# Recognition of a DUF6916 domain by a nanobody

The surface covered by this nanobody lies on a DUF6916 domain-containing protein from Sphingomonas. It is built from short strands and adjoining loops, with hydrophobic side chains set among polar and charged ones.

Target sequence: MLETLTHESFEPLVGTGFAIEVDGHEDVLTLSEVRVGKPIEGFRVPFSLTFNGARTDALFHSQTLSVRHDTLGELAFMISPLTRNADGTFQYQAVFN

Starting nanobody: QVQLQESGGGLVQAGGSLRLSCAASGSISDVYDMGWYRQAPGKEREFVAGITFFGTTDYADSVKGRFTISRDNAKNTVYLQMNSLKPEDTAVYYCAVRQWDEYPGIYLLNEDDVYWGQGTQVTVSS

Computed backbone of the complex, before any changes:
């Protein structure tokens, strides 16, 4: 499932929300950027996704999260906190190799 | 339990500089923000500068461009470099730490989980 997704699967979804939940605490991660890495013959093109959360009072640890998206359905991938935004929300990254 | 120890205060002439330090010890969370507040005689304690665990800084308007906050996470220490000091900067300076509560998979902000240092006097003479 995840091994069949490419950066092209996510590029049209910039601006859309990915719902997450951990231990009864919810957030919506809005996809803000798809960054494409250097192609290597024989391998999927690496890419990373940058998300902005909506909460200012909750910071999710680095972990594999189940996410729900209206177009992609239910997925699971590794998400890590990257920084805190000026409005107090948090930025997260997922990396696909 | 978190203990905070400020140092670096003293008497300095207007236009001078001081560097305050605050070392945190005890049971410190991996995720915590640090800051400096000050209180002049007969006045309310006021925010001076803050720095998040990601390194994002914020300053009171009265000190912007003159004061710089920084942190050394390996030493659990926050610094306040105070340049171009003015007599109105005279106050007791307090270090503060706000910890985020850690749970499985998540850190949650608890605004009541704040620790204060004992304060260090800064006196700026004309």
């Amino acid at each position: 499932m995840l091994e069949t997704l490419t950066h092209e699967s996510f590029e049209p979804l910039v601006g859309t929300g990915f719902a997450i939940e951990v231990d009864g605490h919810e957030d919506v991660l809005t996809l803000s950027e798809v960054r494409v890495g250097k192609p290597i013959e024989g391998f999927r093109v690496p890419f990373s996704l940058t998300f902005n959360g909506a909460r200012t009072d909750a910071l999710f640890h680095s972990q594999t999260l189940s996410v729900r998206h209206d177009t992609l359905g239910e997925l699971a991938f590794m998400i890590s906190p990257l920084t805190r935004n000026a409005d107090g929300t948090f930025q997260y990254q997922a990396v696909f190799n | 339990q978190v203990q905070l120890q400020e140092s670096g205060g003293g008497l300095v002439q207007a236009g001078g500089s001081l560097r305050l330090s605050c070392a945190a010890s005890g049971s410190i969370s991996d995720v915590y923000d640090m800051g400096w507040y000050r209180q002049a005689p007969g006045k309310e304690r006021e925010f001076v500068a803050g720095i998040t665990f990601f390194g994002t800084t914020d300053y009171a308007d009265s000190v912007k461009g003159r004061f710089t906050i920084s942190r050394d996470n390996a030493k659990n220490t926050v610094y306040l470099q105070m340049n171009s000091l003015k007599p109105e900067d005279t106050a007791v300076y307090y270090c503060a730490v706000r910890q985020w509560d850690e749970y499985p998979g998540i850190y949650l902000l608890n605004e009541d989980d704040v620790y204060w240092g004992q304060g260090t006097q800064v006196t700026v003479s004309s």

Numbering runs sequentially along each chain rather than following an antibody scheme. The binder's CDR3 loop lies along target residues D57 to H61, CDR2 covers the area around target L82 and F90, and CDR1 reaches target R84. All structures and binding outcomes here are computed, and none has been checked by experiment. Each round edits the current lead, the best design so far.

## Round 1: F54Y

Binder F54, in CDR2, rests against target L82, T83, R84 and F90. When you put F54Y into the binder, predicted affinity holds. Tyrosine keeps these contacts except the one with R84, suggesting that the ring does the work and the hydroxyl adds little. The starting design remains the current lead.

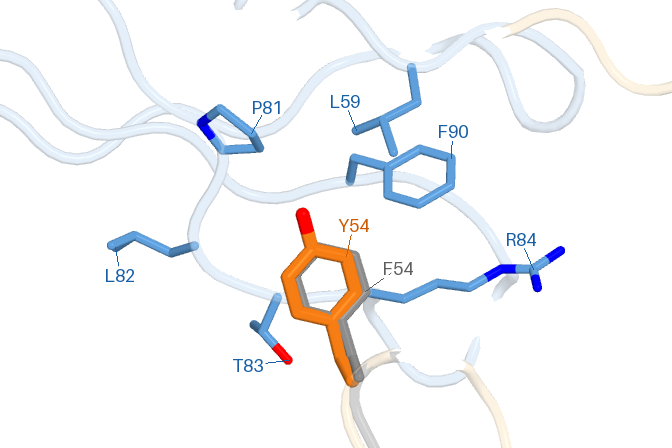
F54Y beside target L59, L82, T83, R84 and F90, with the old side chain gray, the new one orange and target residues blue. In every panel, a dashed line is a polar contact in that particular model; a bond that most other predictions lack is treated as absent in the text.

## Round 2: D33L/Y107N

Binder D33, in CDR1, forms a salt bridge with target R84. Binder Y107, in CDR3, lies against target L59 and H61 and shares a backbone hydrogen bond with L59. Given D33L/Y107N, binding is expected to be greatly diminished. No reliable bound arrangement emerges. Losing the charge, the ring or both could be responsible, and neither edit is kept.

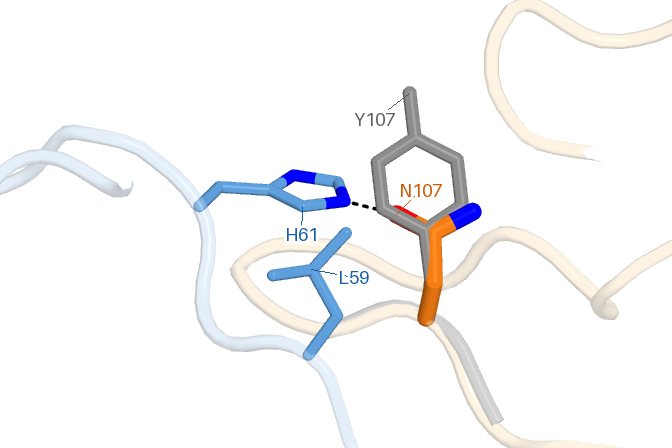
Y107N beside target L59 and H61.

## Round 3: Y103S

Binder Y103, in CDR3, only grazes target H61. The Y103S variant's predicted engagement with the target remains steady. Serine makes a similarly faint contact with target D23, so the ring appears dispensable. The current lead stands.

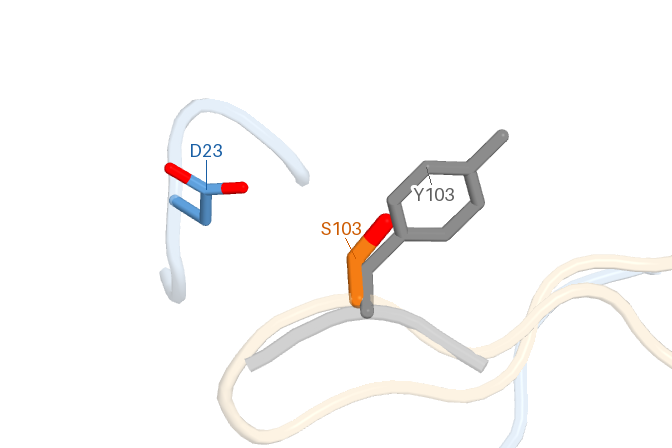
Y103S beside target D23.

## Round 4: T52R

Binder T52, in CDR2, scarcely reaches target R84. When you put T52R into the binder, predicted affinity rises. The arginine lies against R84, and the added contact may outweigh the cost of bringing like charges together. This variant becomes the current lead.

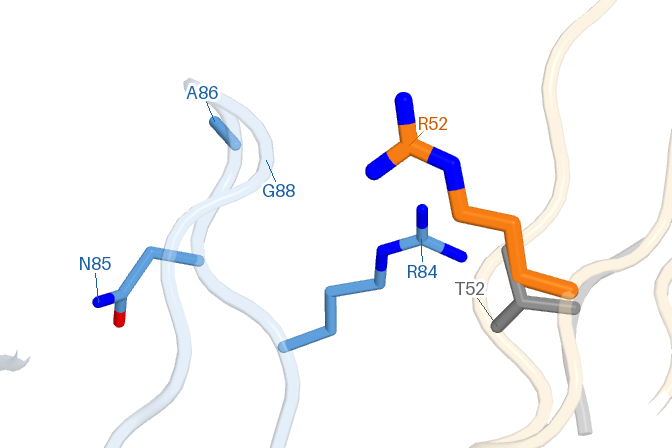
T52R beside target R84, N85, A86 and G88.

## Round 5: L108R

Binder L108, in CDR3, sits against target H25 and A58. Given L108R, binding is expected to be diminished.

Arginine retains those contacts, hydrogen-bonds to target H25 and the D57 backbone, and forms a salt bridge with D57. Binder R52 also gains a hydrogen bond to the target N85 backbone. However, the new charge lies near target R55. Repulsion and the cost of stripping water from arginine may exceed what the new bonds repay. The edit is dropped.

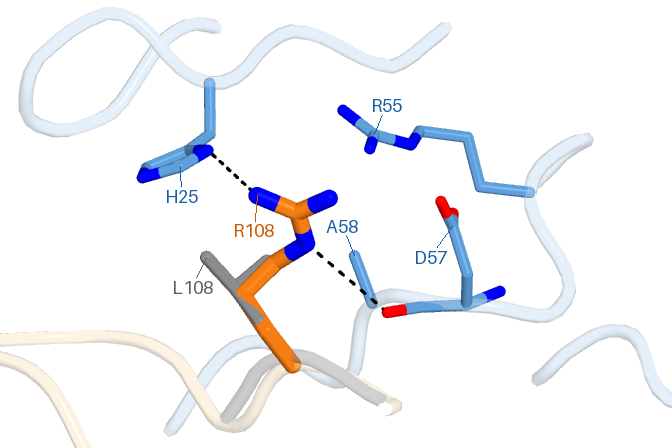
L108R beside target H25, R55, D57 and A58.

## Round 6: F54H

In the current lead, binder F54 touches target L59, L82, T83, R84 and F90. The F54H variant's modelled engagement with the target fades. Histidine merely brushes L82, and binder V31 loses contact with target L59. A smaller, more polar ring probably covers this largely hydrophobic patch less well. Phenylalanine stays.

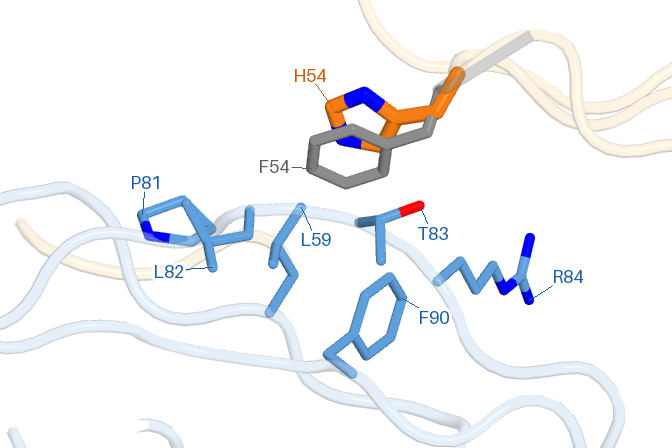
F54H beside target L59, L82, T83, R84 and F90.

## Round 7: R52D

Binder R52 lies against target R84, positive charge beside positive charge. When you put R52D into the binder, predicted affinity rises. Aspartate keeps the contact and makes a salt bridge with R84, although binder R98 now sits near that target arginine. Exchanging repulsion for attraction at position 52 is the likely benefit. The D52 variant becomes the current lead.

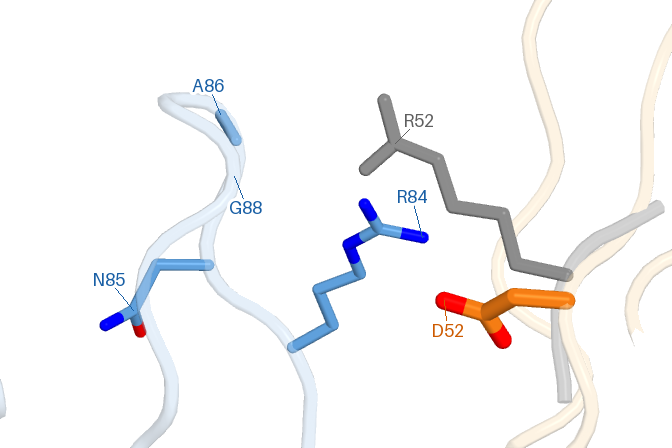
R52D beside target R84, N85, A86 and G88.

## Round 8: D52L

Binder D52 both touches target R84 and pairs with its charge. Given D52L, binding is expected to be diminished. Leucine still rests against R84 but cannot form the salt bridge. Because the side chains have similar branched shapes, the result points to polarity and charge as aspartate's advantage. D52 is retained.

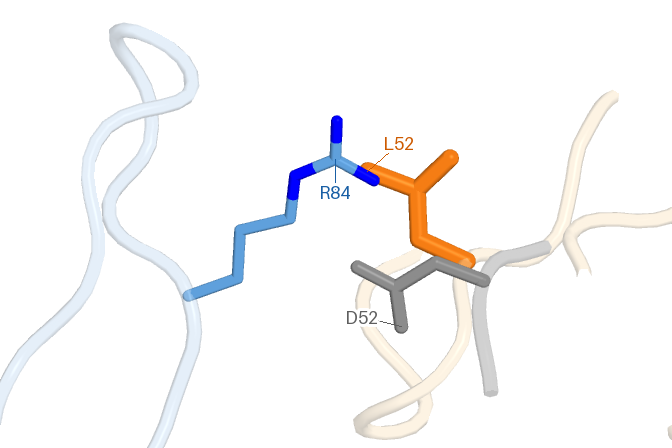
D52L beside target R84.

## Round 9: F54W/I106K

Binder F54 covers target L59, L82, T83 and F90, while binder I106, in CDR3, nestles against target H25, A58 and F60. The F54W/I106K variant's predicted engagement fades sharply.

Tryptophan touches target L59, R84 and F90 but leaves L82 and T83. Lysine gains a salt bridge with target D23 while giving up A58. Elsewhere, binder D33 loses its bridge to target R84, and binder F53 leaves target L59. Excess bulk at 54 and charge in a hydrophobic site at 106 are both plausible causes, and they cannot be separated. Both edits are discarded.

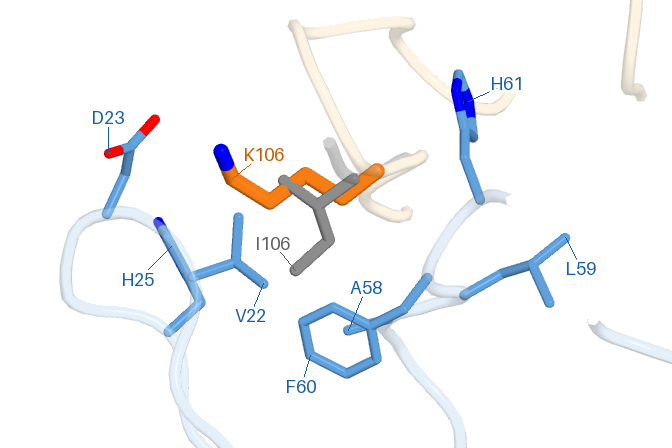
I106K beside target D23, H25, A58 and F60.

## Round 10: E102R

Binder E102, in CDR3, leans on target H61. When you put E102R into the binder, predicted affinity holds. Arginine only skims H61, while binder I106 gains a backbone hydrogen bond to it. These small changes may offset each other. The current lead is unchanged.

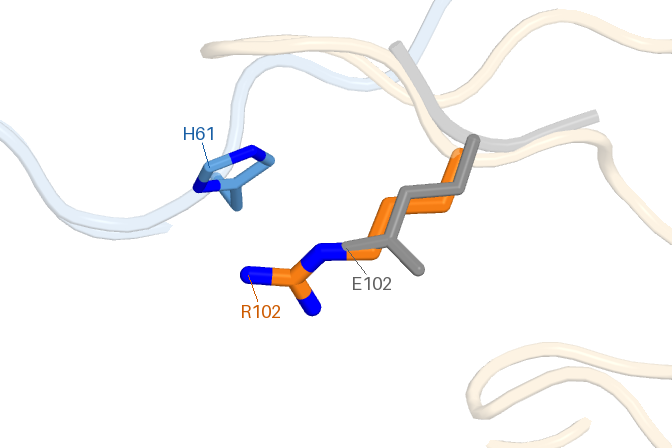
E102R beside target H61.

## Round 11: L109T

Binder L109, in CDR3, touches target D57 and hydrogen-bonds to it backbone to backbone. Given L109T, binding is expected to be unaltered. Threonine preserves both interactions, as suits a position that probably acts through its main chain. Elsewhere, target L59 trades contact with binder F54 for contact with binder W100. The edit is not carried forward.

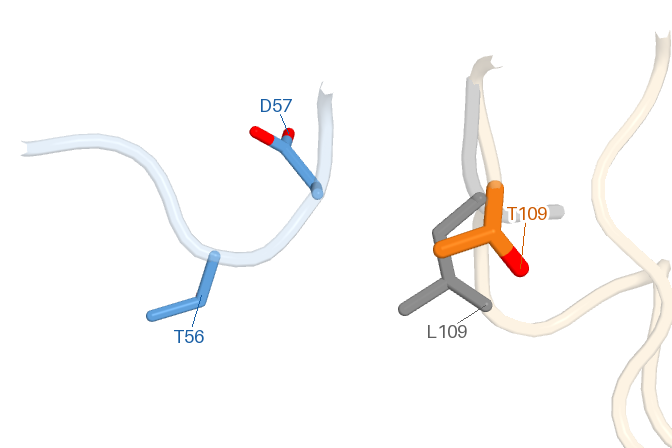
L109T beside target T56 and D57.

## Round 12: T56N/E102R

Binder T56, in CDR2, makes only glancing contact with target T83 and R84, and binder E102 rests on target H61. The T56N/E102R variant's predicted engagement with the target intensifies.

Asparagine hydrogen-bonds to target T83 and to the backbone of R84. Binder R102 hardly reaches target H61, and binder F53 loses contact with target L59. Since E102R alone makes no clear difference to this same lead, the asparagine's bonds probably explain the gain, though cooperation between the edits remains possible. Both enter the current lead.

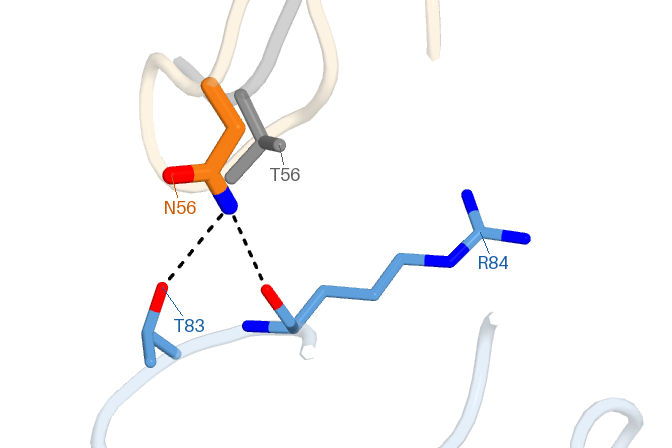
T56N beside target T83 and R84.

## Round 13: N56R/Y107F

Binder N56 bonds to target T83 and the R84 backbone, and binder Y107 lies along target L59 and H61. When you put N56R/Y107F into the binder, predicted affinity falls.

Phenylalanine reproduces the tyrosine's contacts. Arginine keeps the backbone bond and leans on target R84 and A86, but loses the bond to T83. Target R84 also switches its salt bridge from binder D33 to binder D52. These changes cast suspicion on N56R, but neither edit is tested alone, and neither is kept.

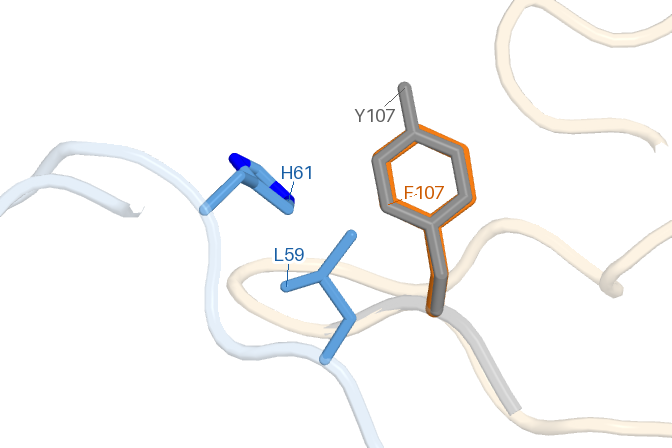
Y107F beside target L59 and H61.

## Round 14: D33Y

Binder D33 supplies the current lead's salt bridge to target R84. Given D33Y, binding is expected to be diminished. Tyrosine finds no lasting partner, and binder W100 shifts from target D57 and A58 toward L59. The lost charge pair is the likely cause, perhaps compounded by this disturbance of CDR3. D33 stays.

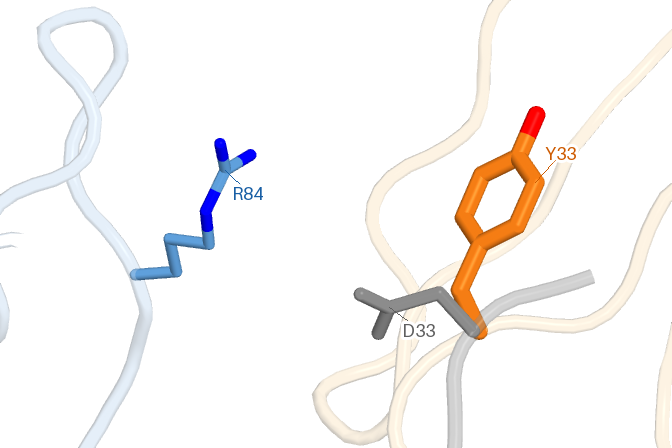
D33Y beside target R84.

## Round 15: Y103F

Binder Y103 is still at the fringe of the interface, just within reach of target H61. The Y103F variant's modelled engagement remains steady. Phenylalanine makes the same slight contact, which, with the earlier serine result, suggests that little depends on this side chain. The current lead keeps Y103.

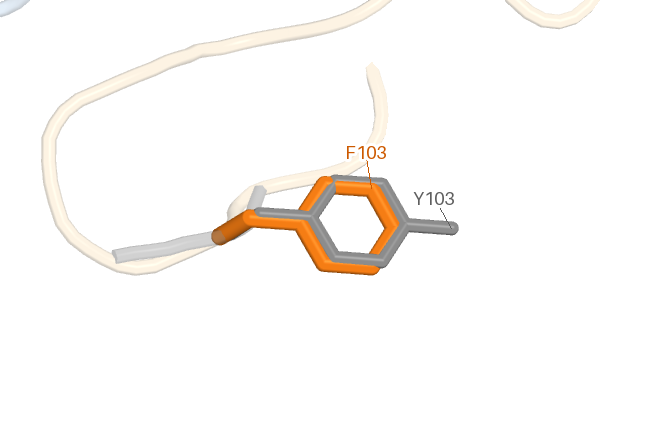
Y103F, with no target residue near enough to be drawn.

## Round 16: I106V

Binder I106 contacts target H25, A58 and F60 and makes a backbone hydrogen bond to H61. When you put I106V into the binder, predicted affinity holds. Valine preserves all of these interactions, so a slightly shorter branched hydrophobic side chain seems sufficient. The edit is not adopted.

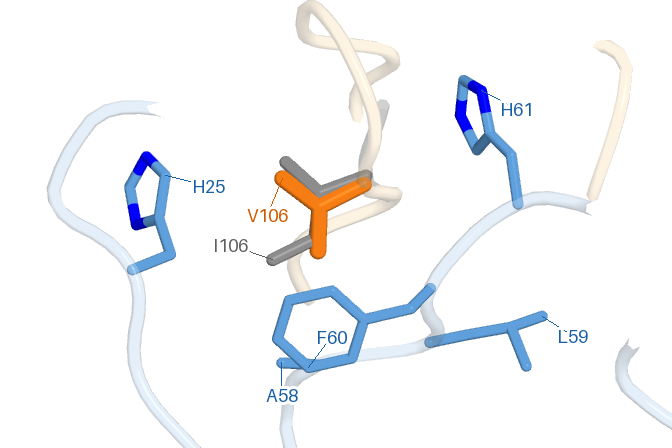
I106V beside target H25, A58, F60 and H61.

## Round 17: F54N

Binder F54 now spans target L59, P81, L82, T83, R84 and F90. Given F54N, binding is expected to be greatly diminished. Asparagine only grazes T83 and R84, and binder N56 loses its bond to target T83. Binder F53 picks up contact with target F90 but apparently cannot replace the missing ring. The current lead stands.

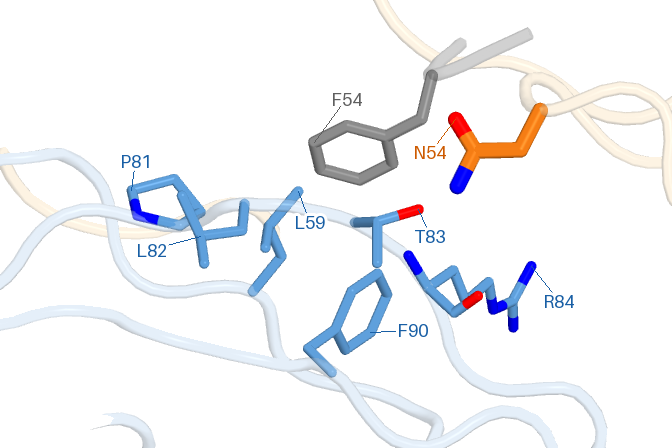
F54N beside target L59, P81, L82, T83, R84 and F90.

## Round 18: D52W

In the current lead, binder D52 is only lightly in contact with target R84. The D52W variant's predicted engagement fades sharply. Tryptophan lies against R84, and the contacts alone do not explain so large a loss. Crowding, or the removal of negative charge near R84, may contribute. D52 is kept.

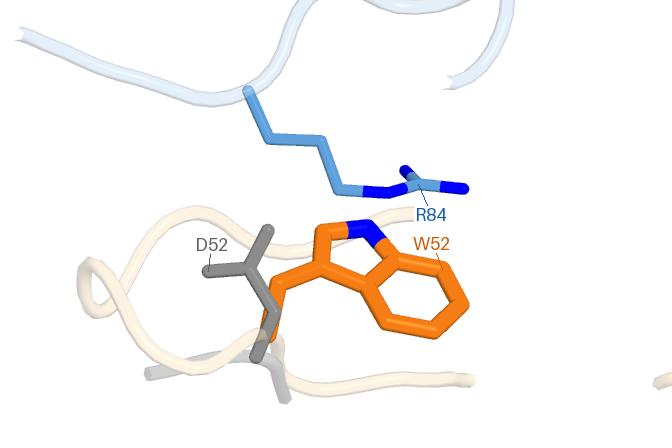
D52W beside target R84.

## Round 19: F54D

Binder F54 covers the target patch formed by L59, P81 to R84, and F90. When you put F54D into the binder, predicted affinity falls steeply.

Aspartate hydrogen-bonds to target T83 and the R84 backbone but abandons the hydrophobic contacts. Binder N56 loses its bond to T83, and target R84 exchanges binder D33 for D52 as its salt-bridge partner. The polar bonds seem a poor substitute for an aromatic face, and the edit is dropped.

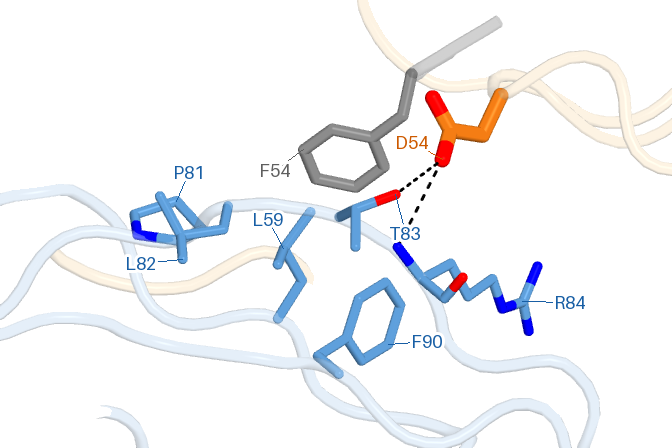
F54D beside target L59, P81, L82, T83, R84 and F90.

## What this target wants from a binder

The best design is the lead from round 12. It carries T52D/T56N/E102R relative to the start and is predicted to bind far better, with a confidently modelled interface.

Final nanobody: QVQLQESGGGLVQAGGSLRLSCAASGSISDVYDMGWYRQAPGKEREFVAGIDFFGNTDYADSVKGRFTISRDNAKNTVYLQMNSLKPEDTAVYYCAVRQWDRYPGIYLLNEDDVYWGQGTQVTVSS

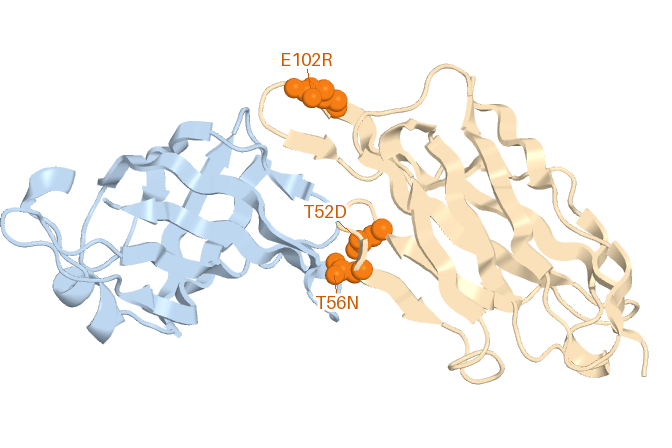
The final complex, with the target pale blue, the binder pale orange and the side chains changed by T52D/T56N/E102R as orange spheres.

The predictions favor phenylalanine or tyrosine at binder position 54, over the patch around target L82 and F90. Histidine weakens predicted binding, and asparagine or aspartate weakens it severely. Near target R84, they favor aspartate at binder positions 33 and 52, and probably asparagine at 56 to bond with target T83 and the R84 backbone. Tyrosine at 33 and leucine or tryptophan at 52 are best avoided.

CDR3 supplies the other side of the modelled interface. Binder G105, Y107 and L109 pair their backbones with target H61, L59 and D57, while binder W100 covers target D57, A58 and F90. Beside target H25 and A58, the predictions favor keeping isoleucine or valine at binder position 106, and leucine over arginine at 108. Binder positions 102, 103 and 109 tolerate the replacements tried. Overall, the predictions favor adding polar partners around target T83 and R84, and disfavor giving up a well-seated hydrophobic side chain to gain hydrogen bonds or a salt bridge.